Engineer: The target is a SWIM domain zinc finger protein from Pyrobaculum.

Target sequence: MPRNRRIGYTTGKNRRPNGDPLRIALDRLRRDFPGKSRSWVKRALFRLPHVREVREGLYVVEGVRELGDWKPLYQVWWSAREGRWECTCYYSTFGWRRRRGICTHVASVLLYRRFKRAVEAVENRPVYFASAEVECVDVKVRGALEHRVVPLEQSDTILDCGKRRRFAVYVVSAEPEVEILCDNAPVKLQGVKVSYKVAKALLQDAQRGDAP

Starting minibinder sequence: MAAAEEWTKEEVEAFEEYMEYYKEMLGDLKDYVEENDDDGDDDEETQRLLKRAMEFFKRRKEEGKRIKRRRRRR

Computed backbone of the complex, before any changes:
Amino acid sequence: MPRNRRIGYTTGKNRRPNGDPLRIALDRLRRDFPGKSRSWVKRALFRLPHVREVREGLYVVEGVRELGDWKPLYQVWWSAREGRWECTCYYSTFGWRRRRGICTHVASVLLYRRFKRAVEAVENRPVYFASAEVECVDVKVRGALEHRVVPLEQSDTILDCGKRRRFAVYVVSAEPEVEILCDNAPVKLQGVKVSYKVAKALLQDAQRGDAP
Amino acid sequence: MAAAEEWTKEEVEAFEEYMEYYKEMLGDLKDYVEENDDDGDDDEETQRLLKRAMEFFKRRKEEGKRIKRRRRRR
């Protein structure tokens, strides 16, 4: 039964170019624990929405009754002394549970950490944001990660097609120097280094018409 | 305890960022479930688990709205 194509390509059309952070985290979990069953992975996956970082290094996983949890809350932390992840569920009556491996509460925390890291890597990626106003018949942007070309509010109708019009151009680029083409004439801009998250917010503000 | 419930601007921003992580995670989770739904034999359990996750997210979102209202009234 084919299964690989839907995961990777369903989200890539108008989404992040890096793929899905959850898929990245799941692939890593499966790679780190190849002997764990599909059921174990599924249990960790559905605990993930209930994970919360309380402070650096300390996690809380709210109990999920559908997954057999009878306590309302579990704590998960890294024990430097023991060299492993610990969970309050390991404090059952038998200390041997601490040595058997990894519960799905811990696994969900590992998923959370990898998921957060994947999202942060995408959103913290340094990019360059540039903007300009130009008066052109035709505006082209090459080599940008994302761009927007916004007619200024003084442009009244589509019947101005073929006339020189004023545009606000916004560009997100991987390179500090950004080039746009105004009627095939290059206009070079210097981008301001920002995070990808900030650049996307600036593009969204431009689309709302809040820019001059 | 009431004083501990008032959040700074930085704490509100951190909470909103956290909620964006969860929103993205739940979207990906929903897509994953739909793409693997042809397994068949535990579809009802999977849907219950997804529903519980969505309810948890909604509860956290409502908590954030209440905290923002308190901060605004200062």
């Amino acid at each position: 039964m084919p299964r690989n194509r839907r995961i990777g390509y369903t989200t890539g059309k108008n989404r992040r170019p890096n793929g899905d952070p959850l898929r990245i985290a799941l692939d890593r979990l499966r790679r780190d624990f190849p002997g764990k069953s599909r059921s174990w992975v599924k249990r960790a996956l559905f605990r993930l929405p209930h994970v919360r970082e309380v402070r650096e290094g300390l996690y809380v996983v709210e109990g999920v009754r559908e997954l057999g949890d009878w306590k309302p809350l579990y704590q998960v932390w890294w024990s430097a002394r023991e060299g492993r992840w610990e969970c309050t569920c390991y404090y059952s009556t038998f200390g041997w549970r601490r040595r058997r491996g990894i519960c799905t509460h811990v696994a969900s925390v590992l998923l959370y950490r990898r998921f957060k890291r994947a999202v942060e890597a995408v959103e913290n990626r340094p990019v360059y944001f540039a903007s300009a106003e130009v008066e052109c018949v035709d505006v082209k942007v090459r080599g940008a990660l994302e761009h927007r070309v916004v007619p200024l509010e003084q442009s009244d109708t589509i019947l101005d097609c073929g006339k020189r019009r004023r545009f606000a151009v916004y560009v997100v680029s991987a390179e500090p120097e950004v080039e746009i083409l105004c009627d095939n004439a290059p206009v070079k801009l210097q981008g301001v280094k920002v995070s990808y998250k900030v650049a996307k917010a600036l593009l969204q503000d431009a689309q709302r018409g809040d820019a001059p | 305890m009431a004083a501990a419930e008032e959040w700074t601007k930085e704490e509100v921003e951190a909470f909103e960022e956290y909620m964006e992580y969860y929103k993205e995670m739940l979207g990906d989770l929903k897509d994953y479930v739909e793409e693997n739904d042809d397994d068949g034999d535990d579809d009802e359990e999977t849907q219950r688990l997804l529903k519980r996750a969505m309810e948890f997210f909604k509860r956290r979102k409502e908590e954030g709205k209440r905290i923002k209202r308190r901060r605004r009234r200062r």

All structures and effects on binding discussed here are computed, not measured. What does the binder mutation Y18→F do in the first trial?

Analyst: It is predicted to be deleterious, so the starting sequence remains the working design. Y18, in the binder's first helix, only grazes target V51, R52 and Y112, yet the phenylalanine variant cannot be placed reliably. The lost hydroxyl may matter, though such light contacts don't explain why.

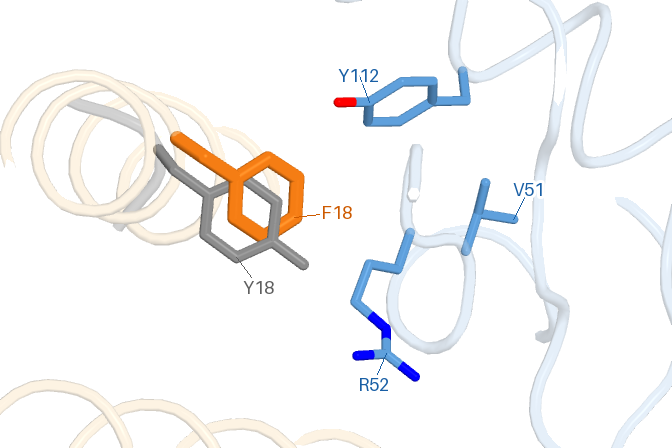
Y18→F near target V51, R52 and Y112, with the old side chain gray, the new one orange and target residues blue. Here and below, any dashes link polar atoms that lie close in one sampled model; some don't hold up in repeat predictions, and the text doesn't count them.

Engineer: What about D28→L with R60→Q?

Analyst: Predicted affinity rises, and both enter the working design. In the first helix, D28 sits near the target's like-charged D20, whereas leucine packs against target P21, L22 and F115. In the second helix, R60 lies near target R52, while glutamine makes no lasting contact. Binder E24 loses its packing against F115. Relief of either repulsion could explain the gain.

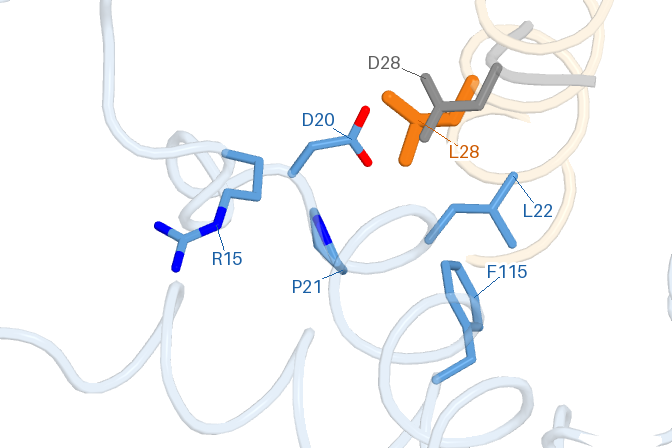
D28→L beside target D20, P21, L22 and F115.

Engineer: How does Y22→M fare?

Analyst: It brings a large predicted gain and is kept. The first-helix tyrosine rests on target P49 and hydrogen-bonds to its backbone, while methionine only brushes it. Nearby, binder Y21 trades target V119 for Y112 and F115, and binder L29 gains packing against target L22. Removing the ring may let the helix settle more favorably.

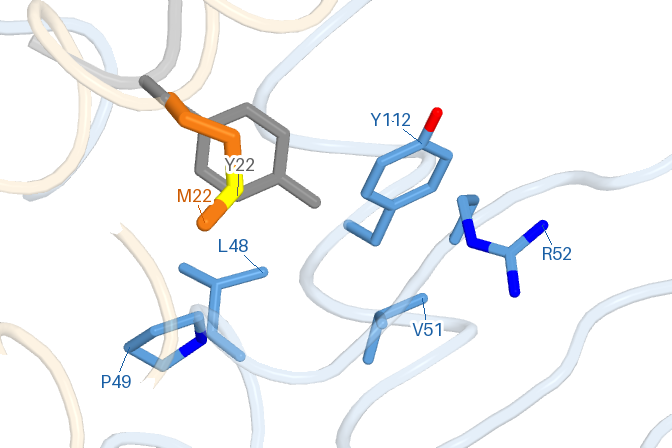
Y22→M with target L48, P49, V51 and Y112.

Engineer: And Y32→D?

Analyst: Predicted affinity falls sharply, so tyrosine stays. From the first helix, it packs against target L26 and L45 and hydrogen-bonds to R30. The variant has no dependable modelled placement. Aspartate probably leaves those leucines uncovered and puts a charge beside them.

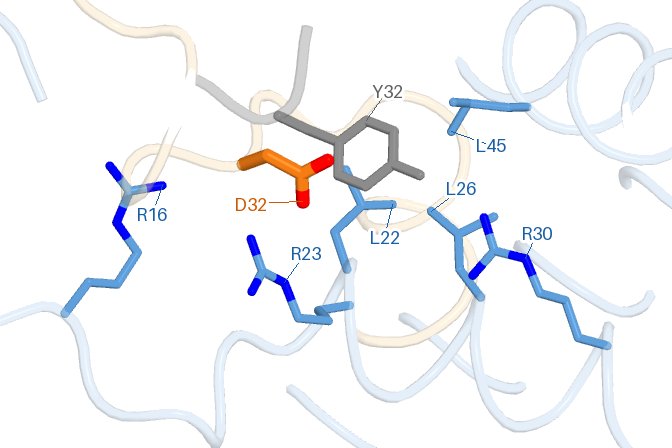
Y32→D overlaid on the working design's pose, with target R23, L26, R30 and L45.

Engineer: What comes of combining M25→W, E35→W, A53→L and F56→N?

Analyst: The set is predicted to destabilize the complex greatly and is dropped. In the first helix, M25 nestles against target L48, P49 and F115, and E35 forms salt bridges with target R16 and R23. In the second, A53 meets target P49, and F56 covers P49, H50 and E62. No convincing arrangement emerges for the variant. Crowding around P49 is plausible, as is the cost of losing the salt bridges, but no single mutation can be blamed.

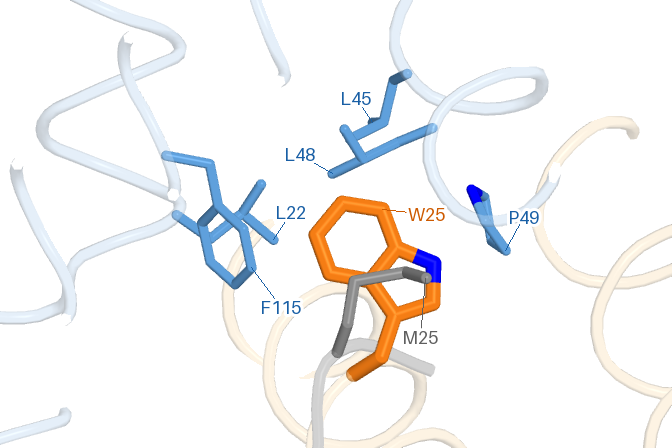
M25→W among target L22, L45, L48, P49 and F115.

Engineer: How about A14→Q, Y18→N, D39→E and G40→F?

Analyst: Together they are predicted to be beneficial, and all join the working design. In the first helix, Q14 reaches target E53, where alanine has no stable contact. N18 keeps tyrosine's packing against target R52, adds E53, and hydrogen-bonds to the E53 backbone and Y112.

In the binder's loop, neither D39 nor G40 holds the target. Now E39 forms a salt bridge with target R30 and a backbone hydrogen bond to K42, while F40 lies against target K42, L45 and F46. Elsewhere, binder E17 pairs with target K116 but nears the like-charged E53, binder Y21 regains target V119, and binder T46 loses its hydrogen bond to K42. The benefit could come from the helix, the loop or both.

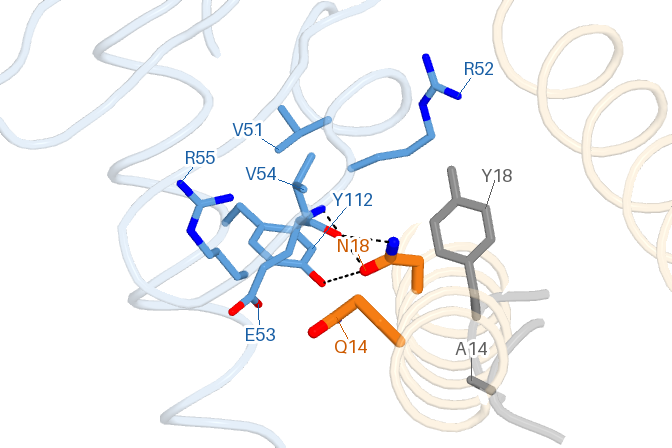
Y18→N and A14→Q near target R52, E53 and Y112.

Engineer: What does E45→Q do?

Analyst: It is predicted to be neutral and isn't kept. This second-helix glutamate has no persistent partner, and glutamine merely skims target E66, so there seems little to gain or lose.

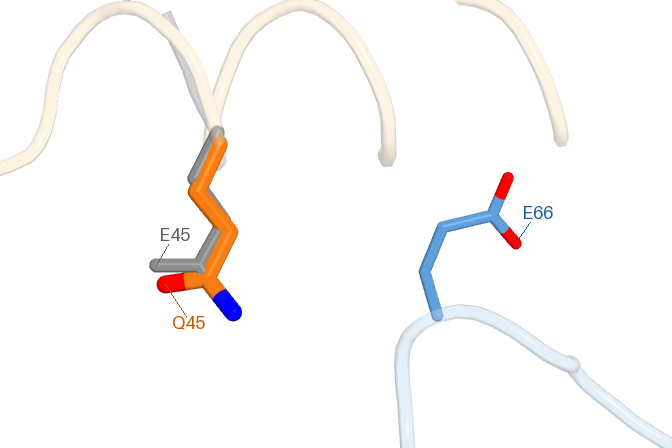
E45→Q and target E66.

Engineer: Suppose the trial is E24→K, M25→A, F40→G and R59→Y.

Analyst: Predicted affinity hardly moves, and the working design stands. Position 24, in the first helix, exchanges target F115 for V119 and a salt bridge with E123. A25 retains target L48 and F115 but loses P49. G40 gives up the loop's aromatic packing, and Y59, in the second helix, forfeits arginine's salt bridge with target E62. The bonds from binder N18 to target Y112 and binder E39 to target R30 also go. The new salt bridge may offset these losses, or they may cost little.

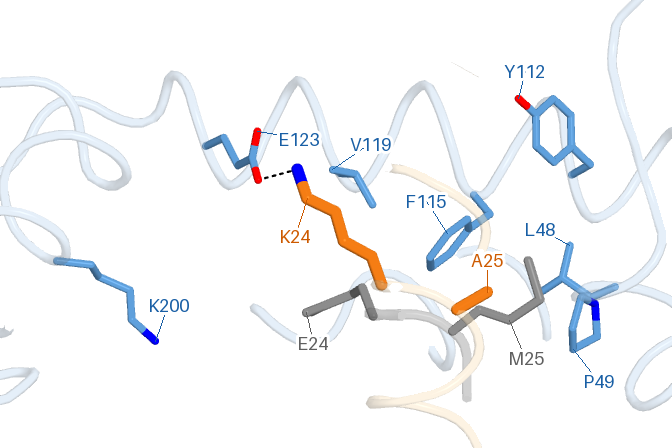
E24→K and M25→A with target L48, P49, F115, V119 and E123.

Engineer: And M25→A alone?

Analyst: The prediction is neutral, and methionine stays. Alanine again touches target L48 and F115 without reaching P49. Binder N18 loses its bond to target Y112, and binder L29 its contact with target L22. Despite its central location, position 25 apparently doesn't need a long side chain.

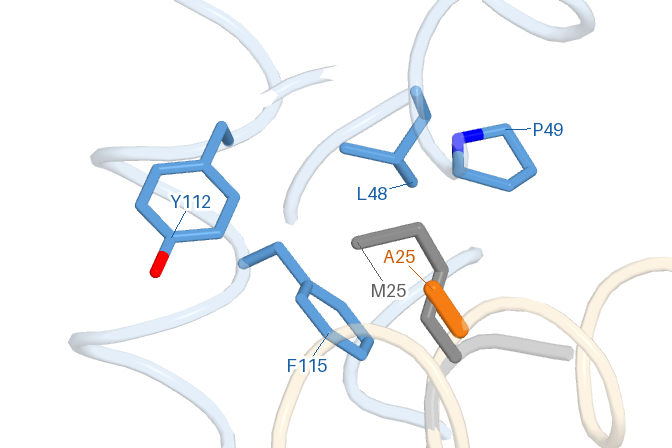
M25→A beside target L48, P49, Y112 and F115.

Engineer: What happens with D38→E?

Analyst: There is no clear predicted gain or loss, so it is left out. Neither acid engages the target steadily from this loop position.

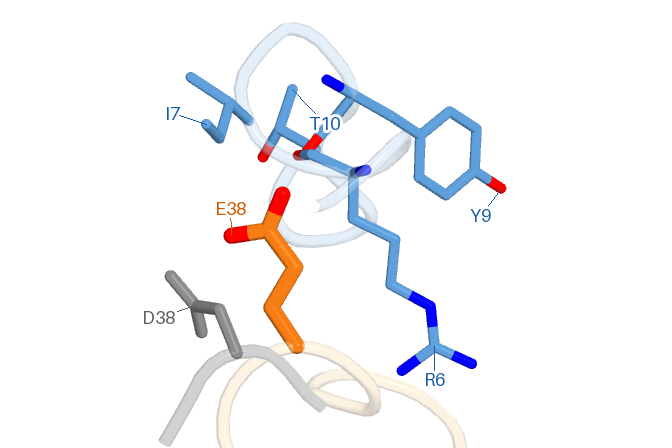
D38→E with target R6, I7, Y9 and T10.

Engineer: How does E45→Q do alongside R52→I?

Analyst: The pair is predicted to be neutral, and neither carries forward. Binder R52, in the second helix, hydrogen-bonds to the target's G63 backbone, leans on V64 and forms a salt bridge with E66. Isoleucine simply packs against E66, which binder Q45 grazes. Those polar bonds may be worth little because water competes for them.

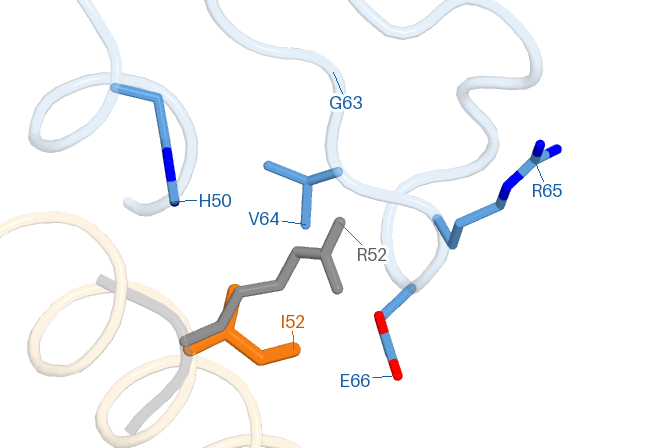
Binder R52→I near target G63, V64 and E66.

Engineer: What about T46→A?

Analyst: Predicted affinity holds about level, and threonine remains. Both side chains only brush target F46 from the second helix. Binder F40 loses contact with target L45, at no evident cost.

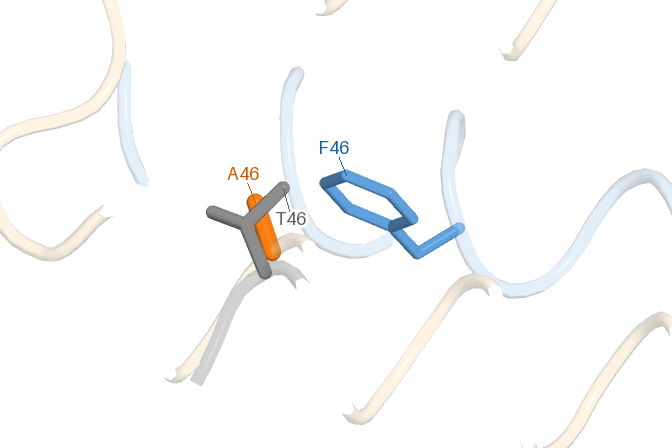
T46→A beside target F46.

Engineer: Take Y21→M, E24→K, M25→I and R52→E together.

Analyst: They are predicted to leave stability about the same and aren't adopted. In the first helix, M21 preserves tyrosine's packing against target Y112, F115 and K116, but loses V119 and the hydrogen bond to E120. K24 adds target V119 and a salt bridge with E123, and I25 adds target Y112. Binder E52 turns an attraction to target E66 into a likely repulsion. Meanwhile, binder E45 pairs with target K42, and binder N18 loses its bond to Y112. Gains and losses may cancel.

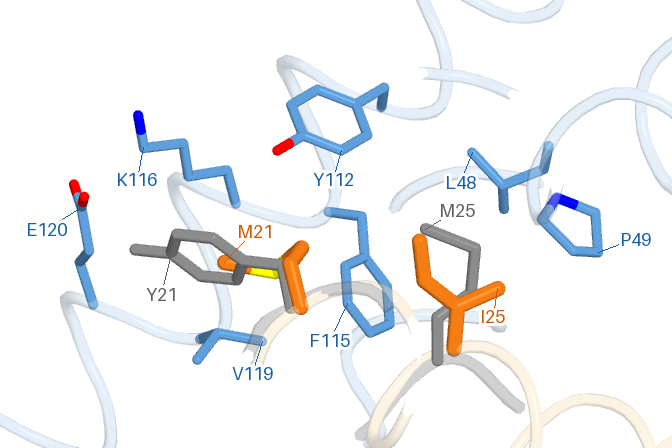
Y21→M and M25→I among target L48, P49, Y112, F115, K116 and E120.

Engineer: What does D43→P change?

Analyst: Predicted affinity is essentially unchanged, as is the working design. Neither residue has a lasting target contact. Proline often disrupts helices, but is probably tolerated this near the start of the second.

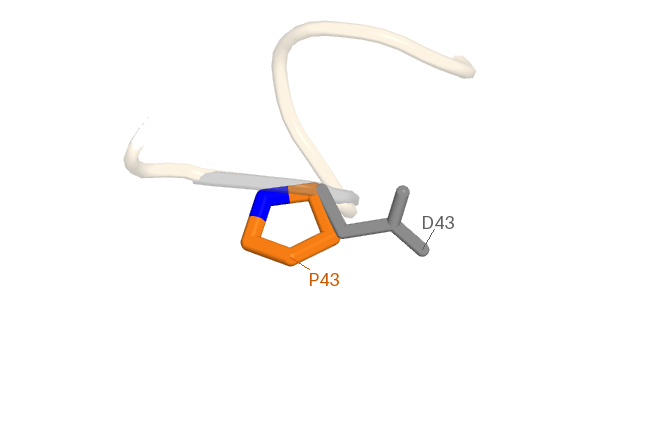
D43→P, with no target residue close enough to draw.

Engineer: And Y21→M by itself?

Analyst: It is predicted to be neutral, so tyrosine is retained. Methionine covers the same target residues, Y112, F115, K116 and V119, without bonding to E120, which now has binder E17's like charge nearby. Nonpolar coverage appears to matter more here than the hydroxyl.

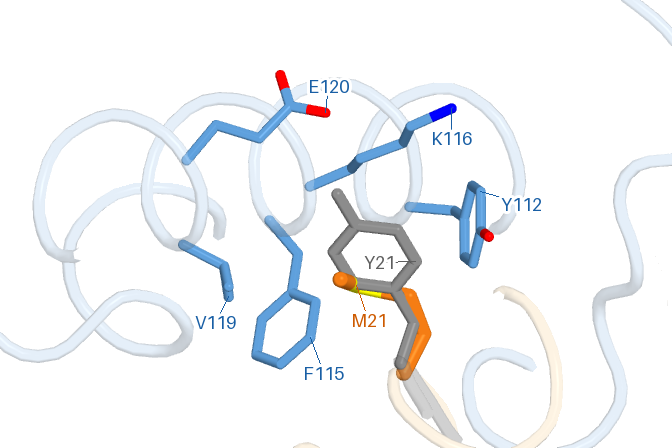
Y21→M against target Y112, F115, K116, V119 and E120.

Engineer: How do L28→W, Y32→F, E39→K and F56→Y fare?

Analyst: They give a predicted loss and are set aside. W28 adds target D20 to leucine's contacts. F32 still packs against target R23, L26 and L45 and adds L22, but cannot hydrogen-bond to R30. K39 loses glutamate's links to target R30 and K42, making a backbone hydrogen bond to R38 instead. Y56 keeps target H50 and E62 but loses R52. Binder Q14 and E17 also lose their contacts with target E53 and K116. Leaving R30 without these partners is a plausible cause, though no mutation is isolated.

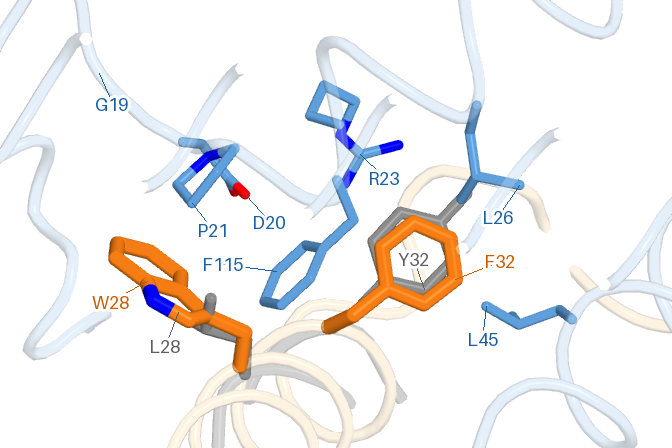
L28→W and Y32→F near target D20, P21, R23, L26, L45 and F115.

Engineer: Which design is best overall?

Analyst: The one carrying A14→Q, Y18→N, Y22→M, D28→L, D39→E, G40→F and R60→Q. It shows a large predicted gain over the start, with a confidently modelled interface.

Its sequence is: MAAAEEWTKEEVEQFEENMEYMKEMLGLLKDYVEENDDEFDDDEETQRLLKRAMEFFKRQKEEGKRIKRRRRRR

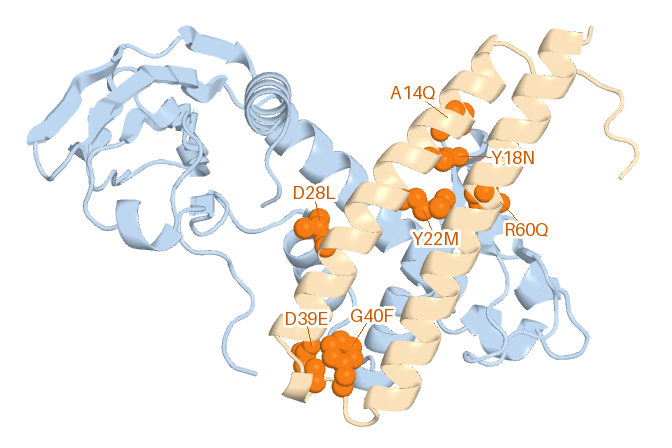
The whole final complex, with the target pale blue, the binder pale orange and side chains that differ from the start as orange spheres.

Engineer: What does this target want from a binder?

Analyst: The predictions favor a nonpolar face on the first helix, with binder positions 21, 25, 28 and 29 covering target L22, L45, P49, Y112 and F115, and binder Y32 combining packing with a hydrogen bond to target R30. On the second helix, binder L49, A53 and F56 cover target F46, P49 and H50. Methionine over tyrosine at binder position 22 is the clearest single preference.

Around that core, they favor binder Q14, N18, E39 and F40 as a group, and uncharged residues at 28 and 60 as a pair. Position 21 accepts methionine and 25 accepts alanine, while the mutations tried at 38, 43, 45 and 46 matter little. They disfavor phenylalanine at 18 and aspartate at 32. Less certainly, since the evidence comes from combined mutations, they argue against crowding target P49 with bulky side chains or removing the partners of target R30.